Scientist: How does a minibinder grip a surface that mixes charged helices, an exposed strand edge and nonpolar patches? The target is a RelE/ParE family toxin from a type II toxin-antitoxin system of Enterobacterales.

Target sequence: MFELLYHPEAAEEVEDLPGALRGKMARLLDQLEQRGNGLRYPLTRPVRDSLFELRASGSDIARTLFVFQKGKRIYILRCFVKKGDKTPPPEIELALKRLEDMTHG

Starting binder: HVGILSAKAVRIIFSAMEKLRRLMRRGELSEEAVSEIAREVIREIARNGLSNEEAEKLVRLLRKSVGRLAGGDPSMRKFVRRLRRLLRRFRRRR

Predicted complex (target, then binder):
Amino acid sequence: MFELLYHPEAAEEVEDLPGALRGKMARLLDQLEQRGNGLRYPLTRPVRDSLFELRASGSDIARTLFVFQKGKRIYILRCFVKKGDKTPPPEIELALKRLEDMTHG
Amino acid sequence: HVGILSAKAVRIIFSAMEKLRRLMRRGELSEEAVSEIAREVIREIARNGLSNEEAEKLVRLLRKSVGRLAGGDPSMRKFVRRLRRLLRRFRRRR
Repeated sequence: MFELLYHPEAAEEVEDLPGALRGKMARLLDQLEQRGNGLRYPLTRPVRDSLFELRASGSDIARTLFVFQKGKRIYILRCFVKKGDKTPPPEIELALKRLEDMTHG
Repeated sequence: HVGILSAKAVRIIFSAMEKLRRLMRRGELSEEAVSEIAREVIREIARNGLSNEEAEKLVRLLRKSVGRLAGGDPSMRKFVRRLRRLLRRFRRRR
């Protein structure tokens, strides 16, 4: 069992997903909470450095960027919808900035 | 200094928002239905043992989400005001 900790803006972004994608992402976040690093490709994959993405597929692909932290904690950093296979660099930079917000005073 | 929301708080927000969306789709949004959802949120805050600080963060985010959903609809703003009023019962008094 892992503890999910949300940046407030990331929580808002999950809530704002279109209905079907929101439901799928909520279920994946529940699975991530239960399994942590045991949740495997293709549902999770590494992006860059410590950053991973959780993928919910539908008419578009919803993605949630997260990191594993010590003590079985997972920081949920950014949620967005984008076509294409690669996570755009601006999304990575935003997630990393939010990680600093959550880990620095 | 940004806040952090626990999964417990986020689940309460998501549940309330899903109920509001359902009422809106059905044309069943009413003062009574909104009040019942607000009471349930307060009950869940207490049941999950959220601190007053985390409850405030929850309410703040819920107000923001409701505002985007309703586009400023006065009845939805009443929902958030009801939550804020009820939360005073959990806040520390001097």

Colleague: All structures and outcomes here are computed, with none measured by experiment. Each trial changes the best binder so far, the baseline, and is judged against it.

Scientist: Binder Ser6, in the opening loop, grazes the target strand, and Val10 in helix 1 rests against target Tyr6. Is p.Ser6Ile/p.Val10Tyr a better, worse or equivalent binder?

Colleague: A far worse one, as predicted. Ile6 only skims the strand, while Tyr10 meets target Tyr6 and Val14. The ring may be too bulky here, but either change could be responsible.

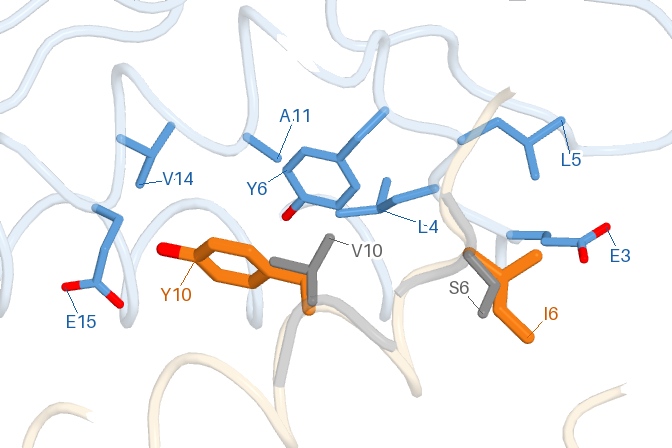
Binder p.Ser6Ile/p.Val10Tyr near target Leu4, Tyr6 and Val14, with old side chains gray, new ones orange and target residues blue. These views use one predicted model apiece and draw its polar contacts as dashes; the description keeps to bonds found in a majority of the models.

Scientist: Binder Arg11 in helix 1 forms a salt bridge with target Glu33. What affinity change is expected for p.Arg11Pro?

Colleague: A large predicted decrease, with no reliable bound arrangement. Proline cannot make that bridge and, lacking an amide hydrogen, probably disrupts the helix too.

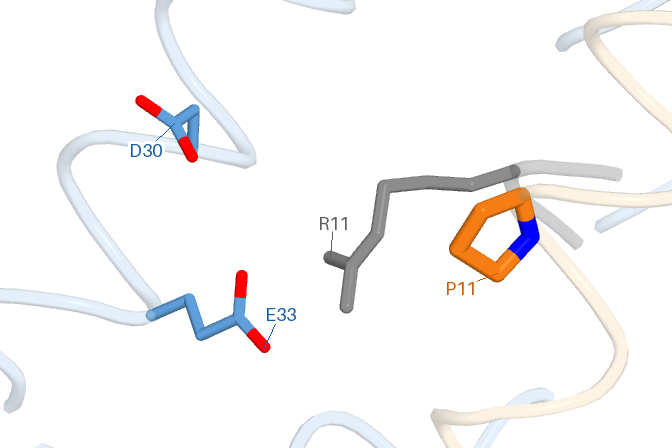
Binder p.Arg11Pro near target Asp30 and Glu33.

Scientist: Binder Arg21 in helix 1 bonds to target Glu15 and lies against target Arg22. Arg68 in helix 3 bridges to target Glu12 and Asp16. Does p.Arg21Tyr/p.Arg68His leave binding intact?

Colleague: No, predicted binding is severely impaired, and the binder's placement becomes uncertain. Removing positive charges from opposite these acids is the likely cause.

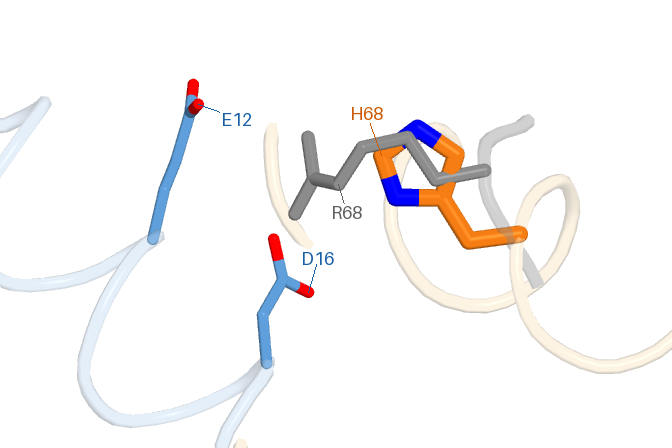
Binder p.Arg68His near target Glu12 and Asp16.

Scientist: Binder Phe14 in helix 1 leans on target Val14 and Glu15. What is the verdict on p.Phe14His/p.Arg68Leu, which also replaces the partner of target Glu12 and Asp16?

Colleague: Detrimental, by prediction. His14 hydrogen-bonds to target Glu15 and touches target Arg22, while Leu68 hardly reaches the acids. The lost bridges may explain it, though neither change is isolated.

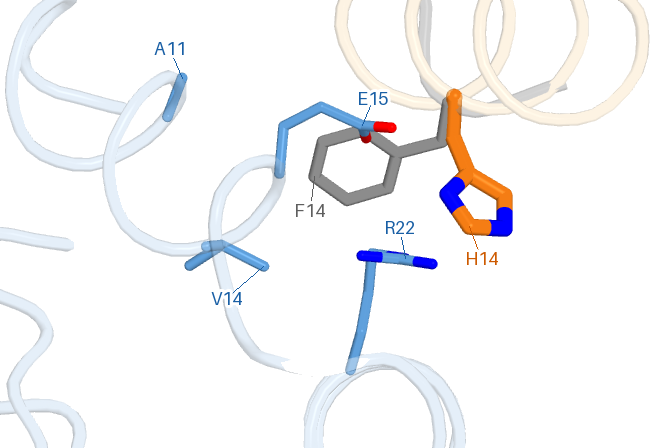
Binder p.Phe14His near target Val14, Glu15 and Arg22.

Scientist: Binder Arg21 holds both the carboxylate and the backbone of target Glu15. How does p.Arg21Asn compare: better, worse or equivalent?

Colleague: Far worse in modelled binding. Asn21 makes no lasting contact, probably because it is too short, and it has no charge for a salt bridge.

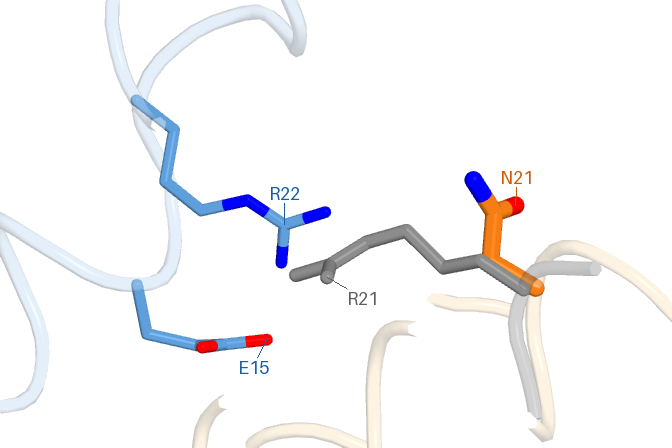
Binder p.Arg21Asn near target Glu15 and Arg22.

Scientist: Back to binder Val10, against target Tyr6. What should p.Val10Ala do to affinity?

Colleague: A decrease is expected. Ala10 still touches that tyrosine, and binder Ala7 gains contact with target Leu4, but a lone methyl probably fills the space less well than valine.

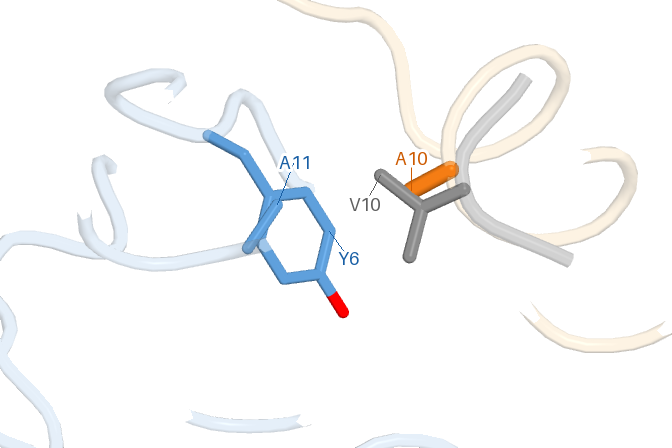
Binder p.Val10Ala near target Tyr6 and Ala11.

Scientist: Binder Leu5, in the loop, pairs backbones with target Tyr6 and touches target Pro8. Does binding survive p.Leu5Tyr/p.Arg68Tyr, which again replaces the arginine at target Glu12 and Asp16?

Colleague: It is predicted to suffer badly. No dependable complex emerges, so contacts cannot tell us which change matters.

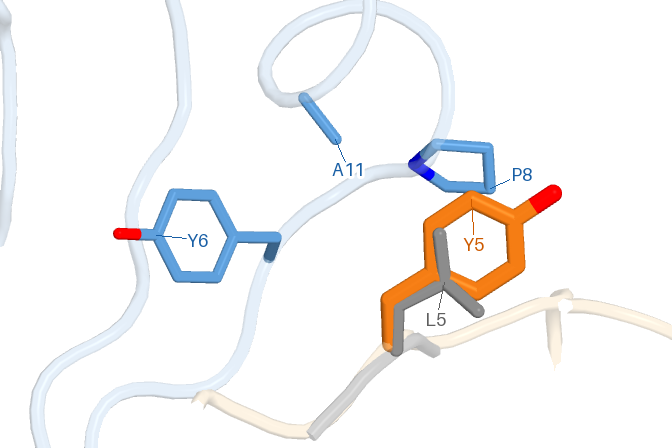
Binder p.Leu5Tyr near target Tyr6, Pro8 and Ala11.

Scientist: And the verdict on p.Arg68Tyr alone, facing those same acids?

Colleague: Strongly detrimental in the prediction. Tyr68 lies against target Glu12 and hydrogen-bonds to it, apparently a poor substitute for the salt bridges. This change could suffice to explain the previous trial.

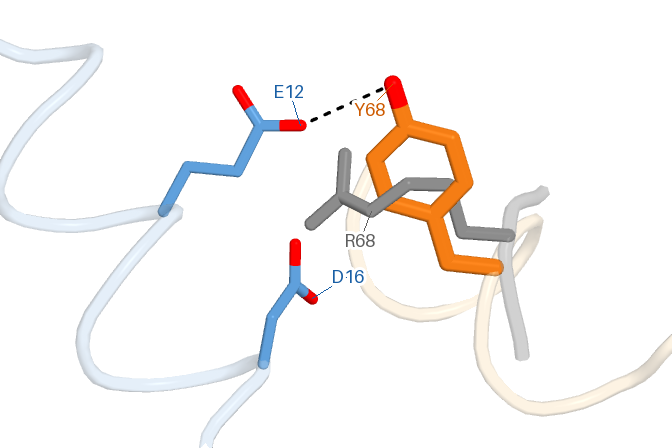
Binder p.Arg68Tyr near target Glu12 and Asp16.

Scientist: Binder Ile4, in the loop, contacts target Leu5 and Met102. Evaluate p.Ile4Pro: better, worse or equivalent?

Colleague: A better predicted binder, and the new baseline. Pro4 keeps only the contact with target Leu5, while binder Val2 gains a backbone hydrogen bond with target Asp101. Proline may stiffen the loop in a shape that suits this pairing.

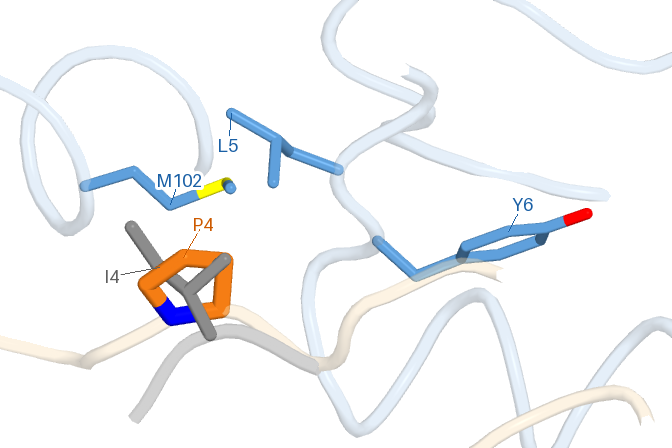
Binder p.Ile4Pro near target Leu5, Tyr6 and Met102.

Scientist: With Pro4 carried forward, what is the expected affinity change for p.Arg21Met, replacing the arginine bonded to target Glu15?

Colleague: A large computed decrease. Met21 merely brushes target Arg22. Methionine is long and removes the neighbouring like charges, yet losing the bonds to target Glu15 seems to matter much more.

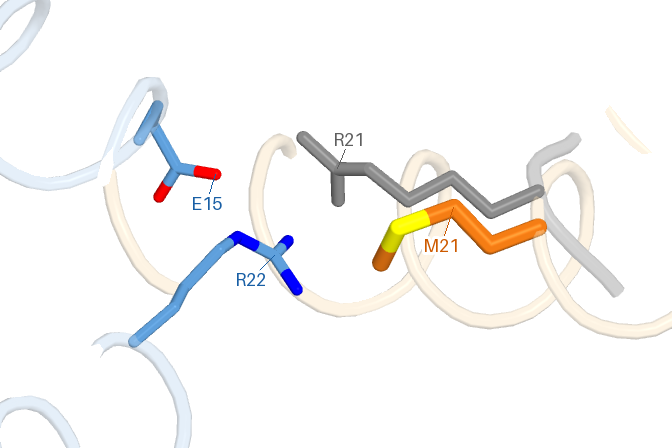
Binder p.Arg21Met near target Glu15 and Arg22.

Scientist: Binder Leu5 has its backbone bond to target Tyr6 and its contact with target Pro8. Does p.Leu5Ile leave binding intact?

Colleague: Yes, predicted binding is essentially untouched, and the baseline keeps leucine. Ile5 now leans on target Tyr6 and preserves the backbone bond, which may matter more than side-chain branching.

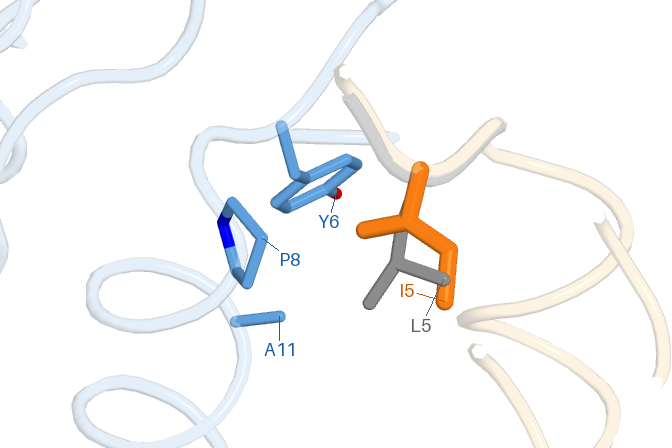
Binder p.Leu5Ile near target Tyr6, Pro8 and Ala11.

Scientist: Binder Arg68 lies along target Glu12 and Asp16, bridging to both. Verdict on p.Arg68Glu?

Colleague: Detrimental, as modelled. Glu68 puts a negative charge beside both acids, presumably turning attraction into repulsion. The contacts do not explain why tyrosine costs more on the earlier baseline.

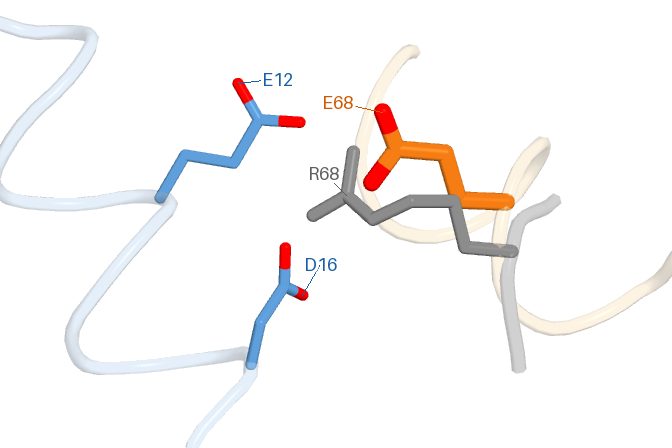
Binder p.Arg68Glu near target Glu12 and Asp16.

Scientist: Binder Leu61 in helix 3 sits against target Pro8, Ala11 and Glu12. Is p.Leu61Val better, worse or equivalent?

Colleague: Better in predicted binding, so it joins the baseline. Val61 retains target Pro8 and Glu12, and binder His1 gains contact with target Gly105. A smaller side chain may let the binder settle more comfortably.

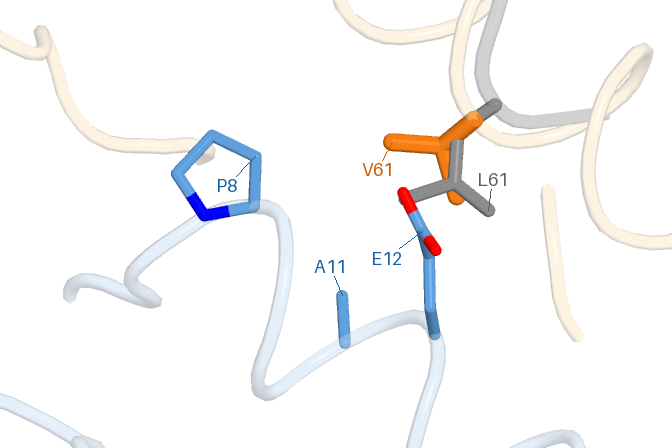
Binder p.Leu61Val near target Pro8, Ala11 and Glu12.

Scientist: Also in helix 3, binder Lys57 has no persistent partner, and Ser65 grazes target Glu12 and Glu15. How is affinity expected to move with p.Lys57Arg/p.Ser65Val?

Colleague: An increase is predicted, and both changes enter the baseline. Val65 nestles against those glutamates, while Arg57 just brushes target Pro8. Binder Ala7 loses its backbone bond to target Leu4, and binder Arg68 loses packing but keeps its bridges. Valine's added surface may outweigh these losses, though the credit cannot be divided.

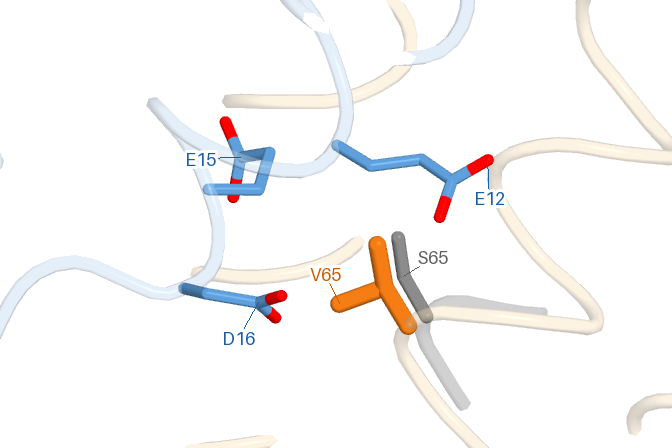
Binder p.Ser65Val near target Glu12, Glu15 and Asp16.

Scientist: With binder Val65 resting on target Glu12 and Glu15, does p.Val65Leu preserve binding?

Colleague: Yes, modelled binding is about the same, and valine stays. Leu65 covers the same glutamates, so the extra carbon seems to add little.

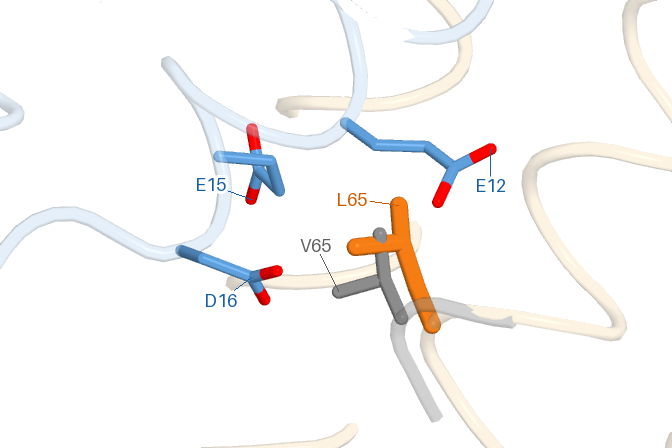
Binder p.Val65Leu near target Glu12, Glu15 and Asp16.

Scientist: In this baseline, binder Phe14 lies against target Arg22 and Ala26. Your verdict on p.Phe14Leu?

Colleague: Neutral by prediction, so phenylalanine stays. Leu14 only skims target Glu15, Arg22 and Ala26, suggesting that the ring's packing is not essential.

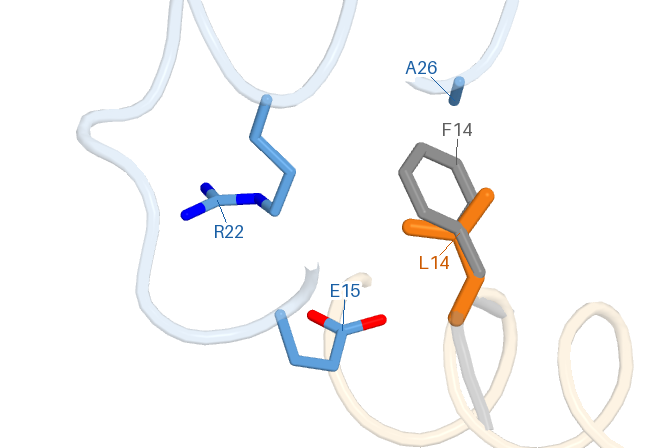
Binder p.Phe14Leu near target Glu15, Arg22 and Ala26.

Scientist: Which design comes out best overall?

Colleague: The one carrying p.Ile4Pro/p.Lys57Arg/p.Leu61Val/p.Ser65Val. It is predicted to bind far better than the start, with a confidently modelled interface.

Its sequence: HVGPLSAKAVRIIFSAMEKLRRLMRRGELSEEAVSEIAREVIREIARNGLSNEEAERLVRVLRKVVGRLAGGDPSMRKFVRRLRRLLRRFRRRR

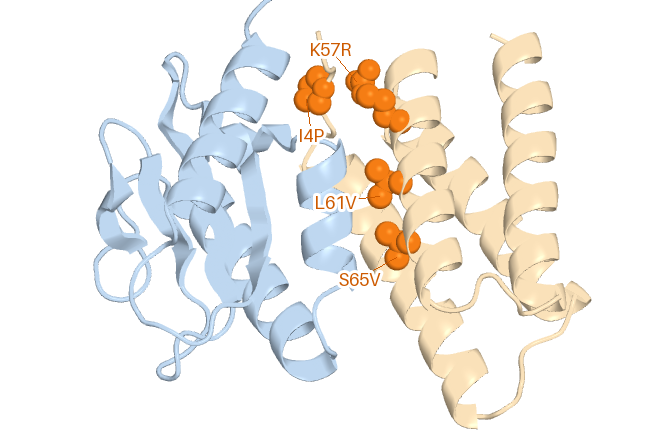
The whole final complex, with the target pale blue, the binder pale orange and side chains that differ from the start as orange spheres.

Scientist: So what does this target want from a binder?

Colleague: The predictions favor long, positive side chains facing its acids: binder Arg21 at target Glu15, and binder Arg68 at target Glu12 and Asp16. Binder Arg11 at target Glu33 probably belongs with them, although proline tests the helix as well as the charge.

Around these, they favor compact nonpolar residues: valine at binder positions 10 and 61, and valine or leucine at 65, seen only alongside Arg57. The binder loop does best with Pro4, and with backbone bonds from Val2 and Leu5 to target Asp101 and Tyr6. Binder position 5 also accepts isoleucine, and position 14 leucine.

They disfavor neutral replacements for binder Arg21 or Arg68, an acid at 68, proline at 11, alanine at 10 and, less certainly, a bulky ring there.